The target was a bacterial VOC family protein with the sequence: MSDKLGGARLAQVALVVRDIEEASRRWAALLGVPVPNVITTAPGLEVAQTYKGKPSDARAKLAFFQLGPVQLELIEPLGGDSTWQEALDRKGEGFHHIAFWVEGMQQSVDYLREHGIPMAQRGDMGEGQYAYFDAEERLGVTLELLERKREARAEP

The starting design was an 81-residue minibinder with the sequence: GIHLLLRQSRTTVAKITAVRARLRVLRAIVAAGPNKTAERQTPEGEDELTYLMNQEWQLNIYIVLTRAELNKAGLTEADVP

Co-folded model of the target and the binder:
Amino acid sequence: MSDKLGGARLAQVALVVRDIEEASRRWAALLGVPVPNVITTAPGLEVAQTYKGKPSDARAKLAFFQLGPVQLELIEPLGGDSTWQEALDRKGEGFHHIAFWVEGMQQSVDYLREHGIPMAQRGDMGEGQYAYFDAEERLGVTLELLERKREARAEP
Amino acid sequence: GIHLLLRQSRTTVAKITAVRARLRVLRAIVAAGPNKTAERQTPEGEDELTYLMNQEWQLNIYIVLTRAELNKAGLTEADVP
């Protein structure tokens, strides 16, 4: 087993919001940047999404602000079973997660489980995958791990 | 509409191609490790790697979702002028 998250690299801070179009306009105005495009995720069943170990078809709208190397992500849940909707329902708008790029997703999942940080949700995203972990008691925040599907296998 | 999706797809493919080309260079530096050149792993280089990984992630999401929508309309990226 690894003795740390493999290759951990801080990637994102994310907020859940009720109205992503309005939130994007407010953040864009504050930061002095263009309003980003809003994306609607694929139905979760099409991307092997699970929530608390069960298949979930939940979707969300996403928007990204690239602020140096780290992104600010806005997430509007669109119903169904997800960490996005649970956070909005329980806490309202606000902080949802911090995200890290890692190398070796399954090794990182095992490492976090051994440290009492269970996976709450996972899904495929194009040529990569994401996973959310319930770490509020241990770390004060939901943790997300991101991994690219083996890009190095095609070229060095 | 569909016209916006086609324009976005063309632009996004061009952007991700450039991002991936730069990532290949930066990833080769990281894979060579500190034994080859410590100067290649500066804080600025690590920031650029993170920035480009995030850009590739975001652009890939746009491409996957755009292709799914084009396919529902009976179109592919080959139909983009």

Binding was never measured, and all structures and outcomes described here are computational predictions.

Q55A, when placed in the starting design, which served as the first incumbent, shifted predicted binding unfavorably. Q55, on the binder's second helix, had formed a hydrogen bond with target Q66, whereas the alanine variant could not be positioned reliably on the target. A methyl group has neither the reach nor the polar atoms for that bond, which probably accounted for the decline.

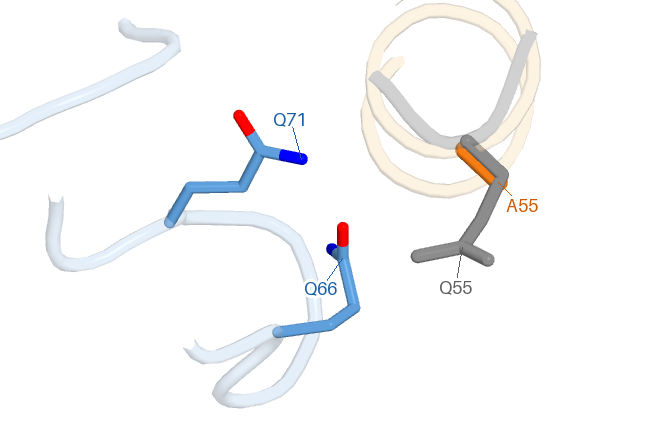
Q55A is shown with target Q66 and Q71, with the old side chain in gray, the new one in orange and the target residues in blue. These views use one predicted model apiece and draw its polar contacts as dashes; the discussion ignores those that don't recur across predictions.

A design combining D47F and Q58Y was compared with the incumbent, and the predicted advantage lay heavily with the incumbent. On the second helix, D47 had rested against target P69, while Q58 had contacted target F64 and hydrogen-bonded to target Q71. The variant gave no dependable binding geometry. Aromatic rings may have been too bulky for these sites, but the effects of the two substitutions could not be separated.

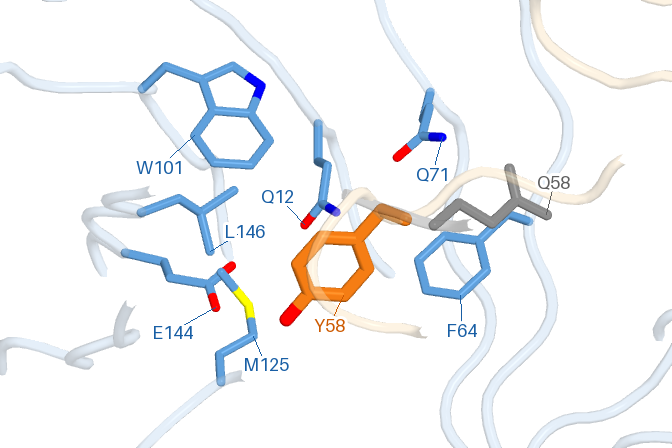
Q58Y is shown with target Q12, F64, Q71, W101, M125, E144 and L146.

Relative to the incumbent, I61T was predicted to bind worse. I61, further along the second helix, had lain against the hydrophobic side chains of target I39 and M125, and with threonine the placement of the binder became uncertain. A smaller side chain bearing a hydroxyl group was presumably a poorer match for this nonpolar patch.

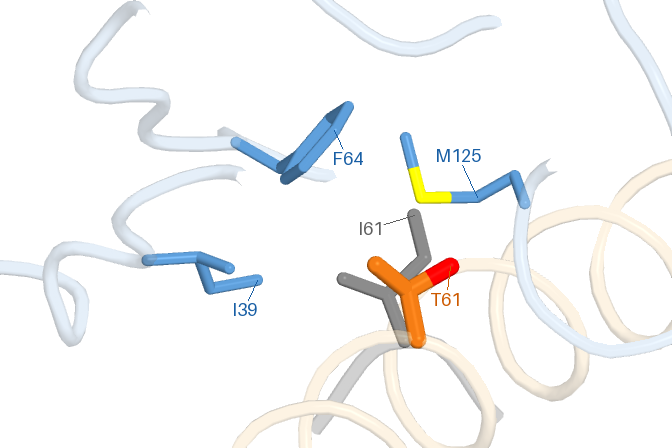
I61T is shown beside target I39, F64 and M125.

Following Q58R, the binder was expected to hold the target less tightly than the incumbent did. Glutamine had met both the ring of target F64 and the amide of target Q71, but no trustworthy model of the arginine complex was obtained. Although arginine can also donate hydrogen bonds, it is longer and charged, and it may not have fitted between these neutral neighbors.

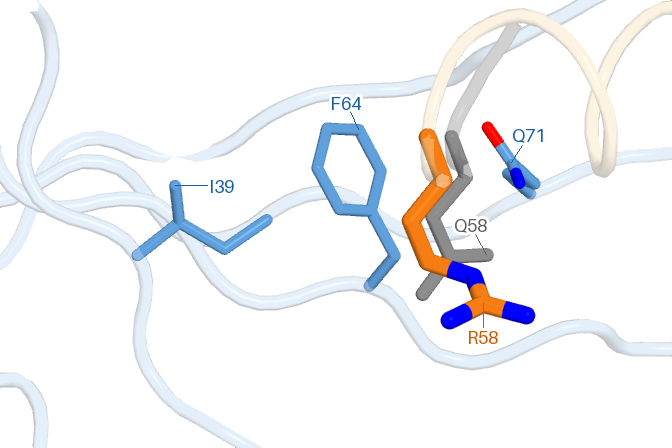
Q58R is shown with target I39, F64 and Q71.

The A68S variant was predicted to bind much more tightly and became the new incumbent. A68, late in the second helix, had made no persistent contact, whereas serine formed a hydrogen bond with target E46. Elsewhere, binder R27 gained a salt bridge to target E103, and binder I61 and V64 gained contacts with target F64 and M125, respectively. Binder R20 lost its salt bridge to target E127, and binder W57 its contact with target G128. The added hydroxyl, a good partner for a carboxylate, plausibly anchored this end of the helix and adjusted how the binder sat.

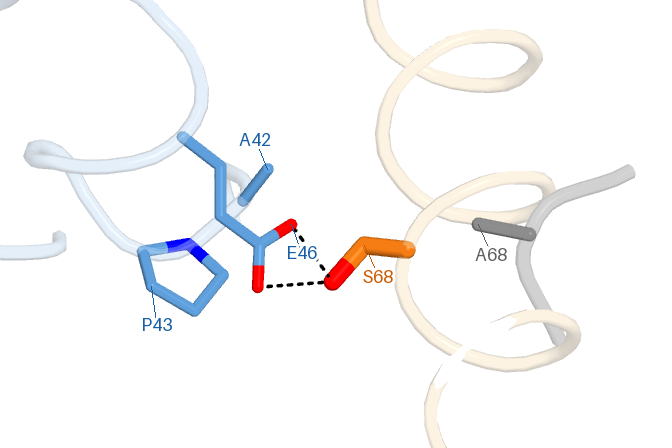
A68S is shown near target A42, P43 and E46.

E46W and E69V, when introduced together into this incumbent, caused a large unfavorable shift in computed binding. The binder's own E46 had engaged target R9 through a salt bridge and a backbone hydrogen bond, while E69, toward the opposite end of the second helix, had only grazed target R59. The variant had no well-defined position on the target. Loss of the charge pair with R9 seemed the likelier cause, although neither substitution was examined alone.

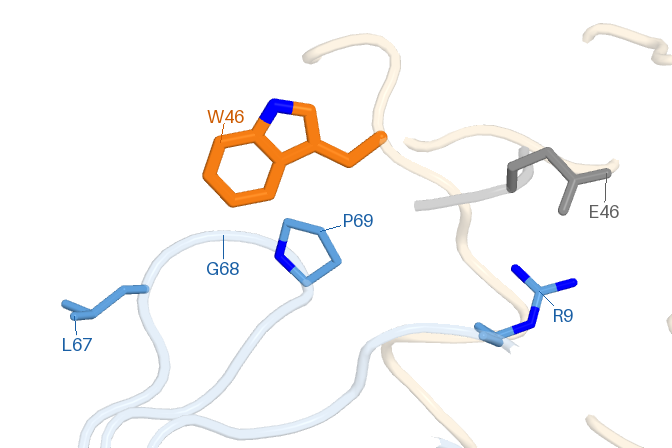
E46W is shown with target R9, L67, G68 and P69, with the variant superimposed on the earlier design's pose.

Between Q58H and the incumbent, predicted binding strongly favored the incumbent. Histidine lay against target F64 just as glutamine had, and the salt bridge between binder R27 and target E103 disappeared. The local contacts did not explain so large a decline. Taken with the tyrosine and arginine variants, the result suggested that position 58 accommodated a slender, neutral amide more readily than a ring or a longer side chain.

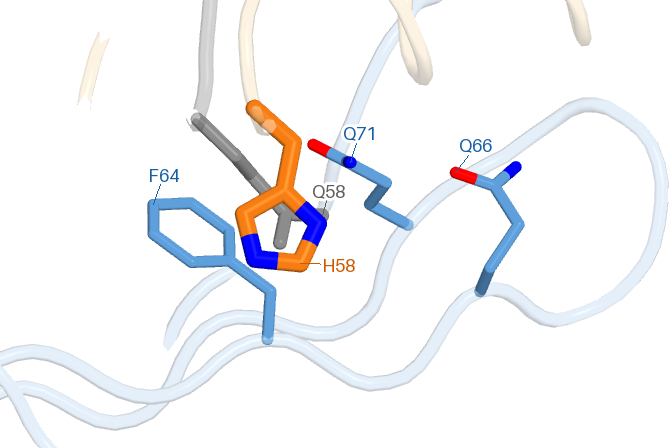
Q58H is shown with target F64, Q66 and Q71.

Against the incumbent, D47K was modelled as binding far worse. Aspartate had contacted target P69, and the lysine variant could not be placed with any certainty. Because proline is uncharged, that contact gave no clear reason why reversing the charge should matter. The site may instead have needed a short side chain, which would also be consistent with the design containing D47F.

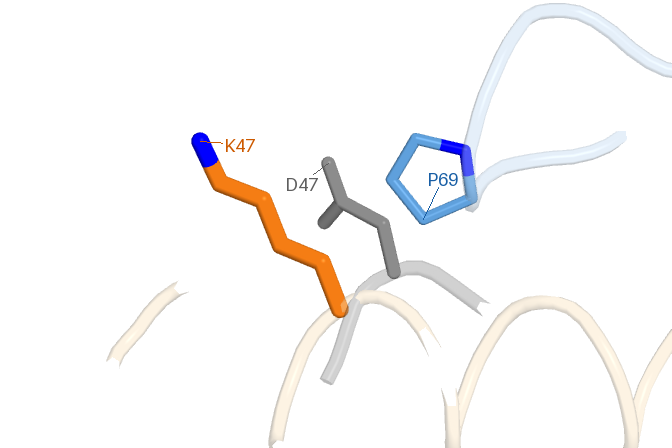
D47K is shown next to target P69.

After the paired substitutions D47Y and S68D, the binder was expected to bind much less tightly than the incumbent. The replaced residues had supplied the contact with target P69 and the hydrogen bond to target E46, respectively, and no reliable complex emerged without them. Aspartate at position 68 would set a negative charge beside the target's carboxylate, while tyrosine would add bulk at position 47. Either or both could have been responsible.

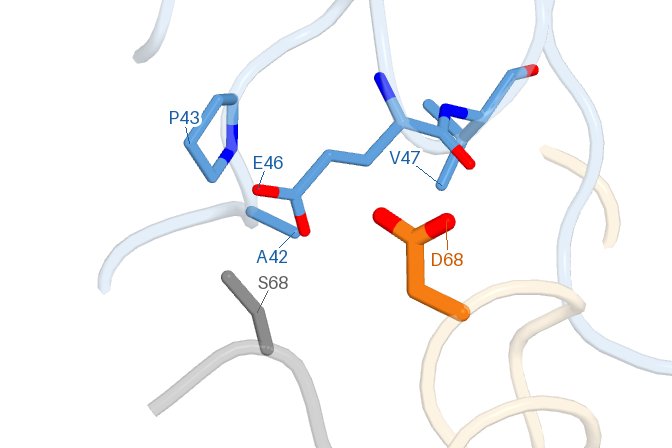
S68D is shown with target A42, P43, E46 and V47, with the variant superimposed on the earlier design's pose.

The N54H variant was predicted to bind less tightly than the incumbent. N54, on the second helix, had hydrogen-bonded to target W101 and to the backbone of target A11 and P69, while touching target Q71. Histidine contacted target A11, Q66, Q71 and W101, but exchanged those hydrogen bonds for a bond to Q71. In addition, binder E46 lost its backbone hydrogen bond to target R9, and binder D47 and L49 parted from target P69 and R9, respectively. The ring apparently could not reproduce the geometry of the small amide and disturbed the preceding turns of the helix.

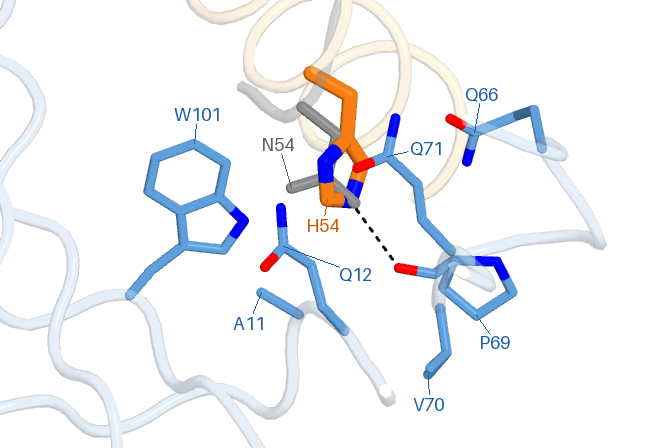
N54H is shown among target A11, Q12, Q66, P69, V70, Q71 and W101.

Placing M53E in the incumbent shifted modelled binding sharply for the worse. M53, on the second helix, had lain against target W101 and R148, whereas the glutamate variant adopted no dependable orientation. Glutamate might in principle have paired with the arginine, but covering the tryptophan with a flexible, nonpolar side chain appeared to matter more.

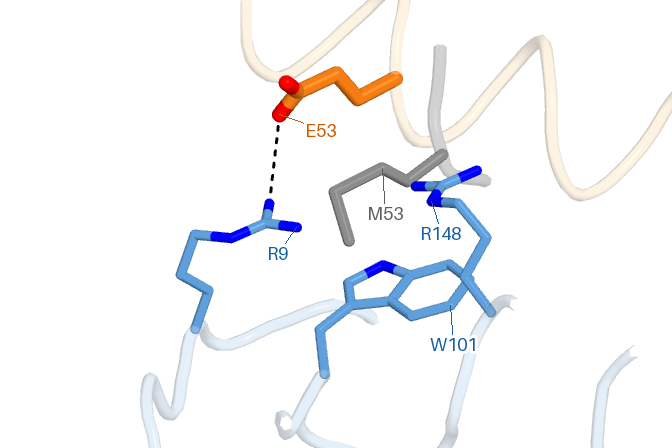
M53E is shown with target R9, W101 and R148.

When Q55H was set against the incumbent, the computed advantage went to the incumbent. Glutamine had hydrogen-bonded to target Q66, while histidine kept no consistent contact with the target. Since alanine had also fared worse here, the position seemed to require the particular reach and flexibility of glutamine, for which a polar ring was no replacement.

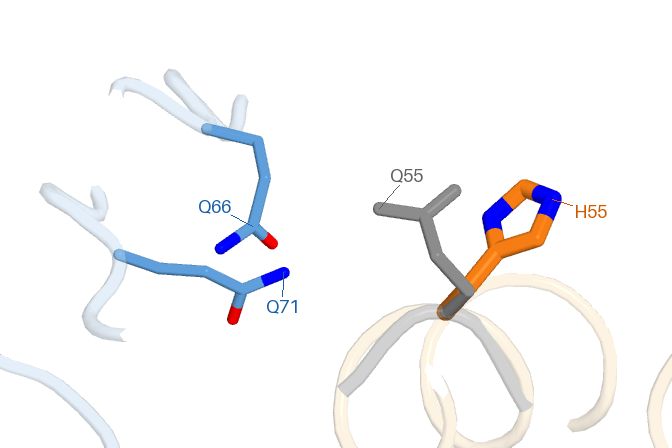
Q55H is shown beside target Q66 and Q71.

Compared with the incumbent, a design carrying L23S and I61L was predicted to bind far worse. L23, on the first helix, had made only marginal contact with target R148, and serine made no lasting contact. Leucine at position 61 retained the contacts with target I39, F64 and M125 and added target L62. However, binder R27 lost its salt bridge to target E103, and binder E46 its backbone hydrogen bond to target R9. Serine may have weakened the binder's own core, or leucine's different branching may have shifted the helix, but the paired design could not distinguish these possibilities.

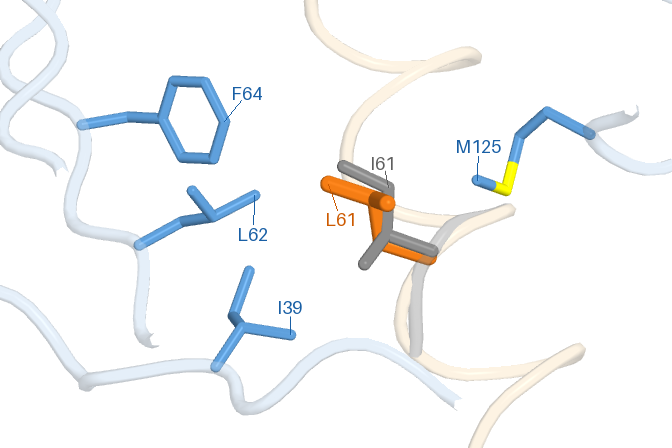
I61L is shown with target I39, L62, F64 and M125.

Following Y62A, the binder was expected to bind the target more tightly, and this design, which retained A68S, became the incumbent. Both tyrosine and alanine at this second-helix position only brushed target I39, so the contacts did not account for the gain. Alanine favors helix formation, and it may have steadied the helix while removing a large ring that contributed little to the interface.

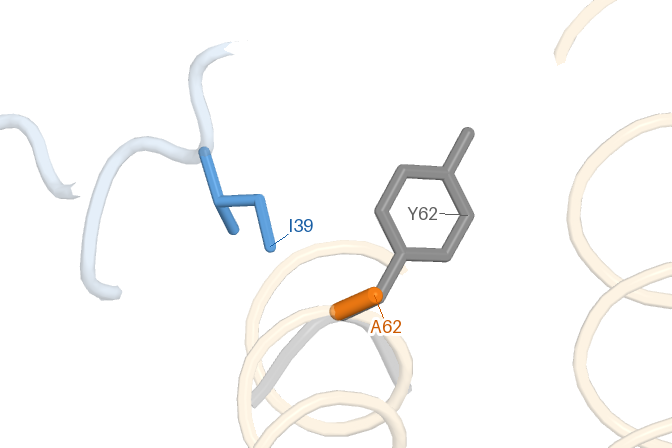
Y62A is shown next to target I39.

The M53Q variant was predicted to bind less tightly than the new incumbent. Methionine had contacted target W101 and R148, whereas glutamine kept W101, gave up R148 and hydrogen-bonded to target R9. Binder W57 regained its contact with target G128, but binder T50 no longer rested against R9. As with glutamate, a polar group seemed less suited to this site than methionine's thioether, even when it found a hydrogen-bonding partner.

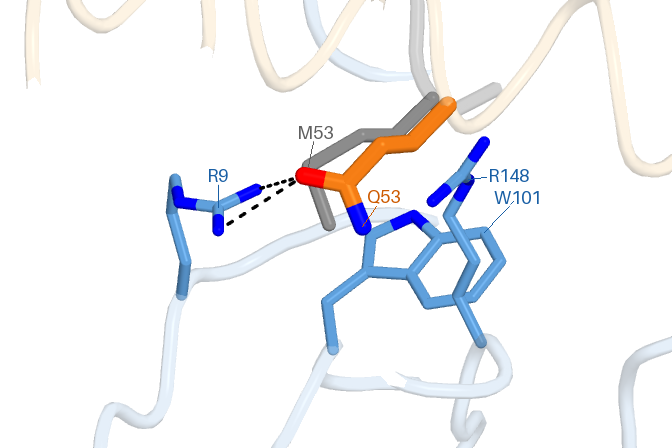
M53Q is shown with target R9, W101 and R148.

S9K and N71R, when placed together in the incumbent, produced a large favorable shift in predicted binding and were both retained. Neither original residue had engaged the target consistently. K9, on the first helix, now formed a salt bridge with target E127, and R71, on the second, formed one with target E46. Binder I16 came into contact with target R148, and binder R20 took over from R27 both the salt bridge to target E103 and a place near the like charge of R148. Binder Q58 lost a hydrogen bond to target Q71. The long, positive side chains probably reached acidic groups that serine and asparagine could not, although the gain could not be assigned to either alone.

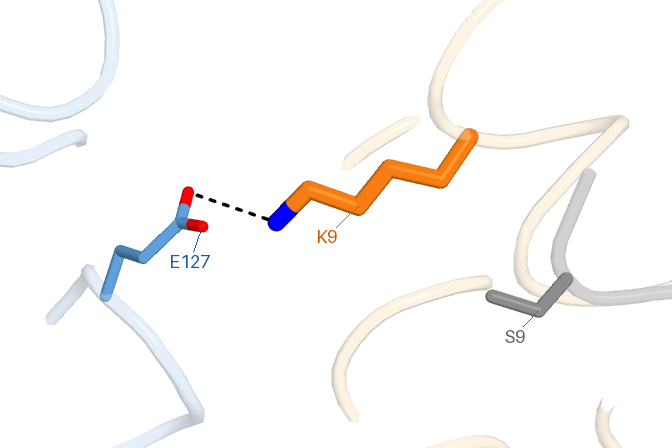
S9K is shown with target E127, with the previous binder superimposed on the new pose.

This design, carrying S9K, Y62A, A68S and N71R, was the best of the series. Its interface was modelled with confidence, and it was predicted to bind far better than the starting design.

Its sequence was: GIHLLLRQKRTTVAKITAVRARLRVLRAIVAAGPNKTAERQTPEGEDELTYLMNQEWQLNIAIVLTRSELRKAGLTEADVP

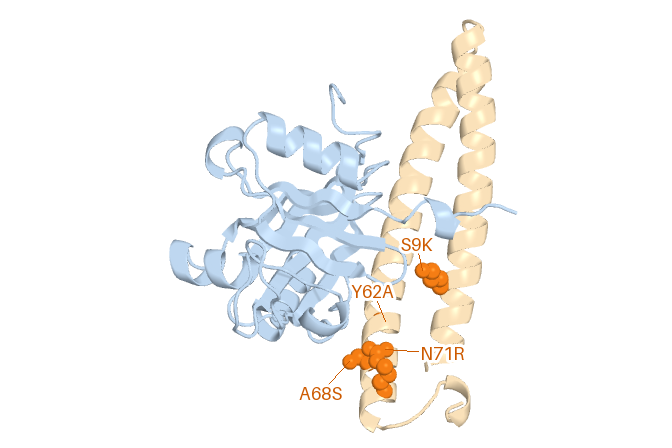
The whole final complex is shown with the target in pale blue, the binder in pale orange and the side chains that differ from the starting design as orange spheres.

Overall, the predictions favored a binder that presented one main helix with a closely fitted mixture of nonpolar side chains and neutral amides. Binder M53 covered target W101, and binder I61 met target I39, F64 and M125. Between them, binder W57 lay against a surface including target W101, M125, Y130 and L146, although it was never varied. Among the binder's amides, N54 bonded to the target backbone and W101, Q55 bonded to target Q66, and Q58 sat against target F64. Earlier in the helix, the favored designs kept an acidic E46 opposite target R9 and a short D47 beside target P69.

Around this center, the predictions favored partners for the target's acidic residues: a small hydrogen-bond donor at binder position 68 for target E46 and, assessed only as a pair, long basic side chains at positions 9 and 71 for target E127 and E46. Alanine was preferred to tyrosine at binder position 62. The changes to avoid in the binder, on the same computed evidence, were polar residues at positions 53 and 61, lysine at 47, truncation at 55, arginine at 58, and histidine in place of any of the central amides.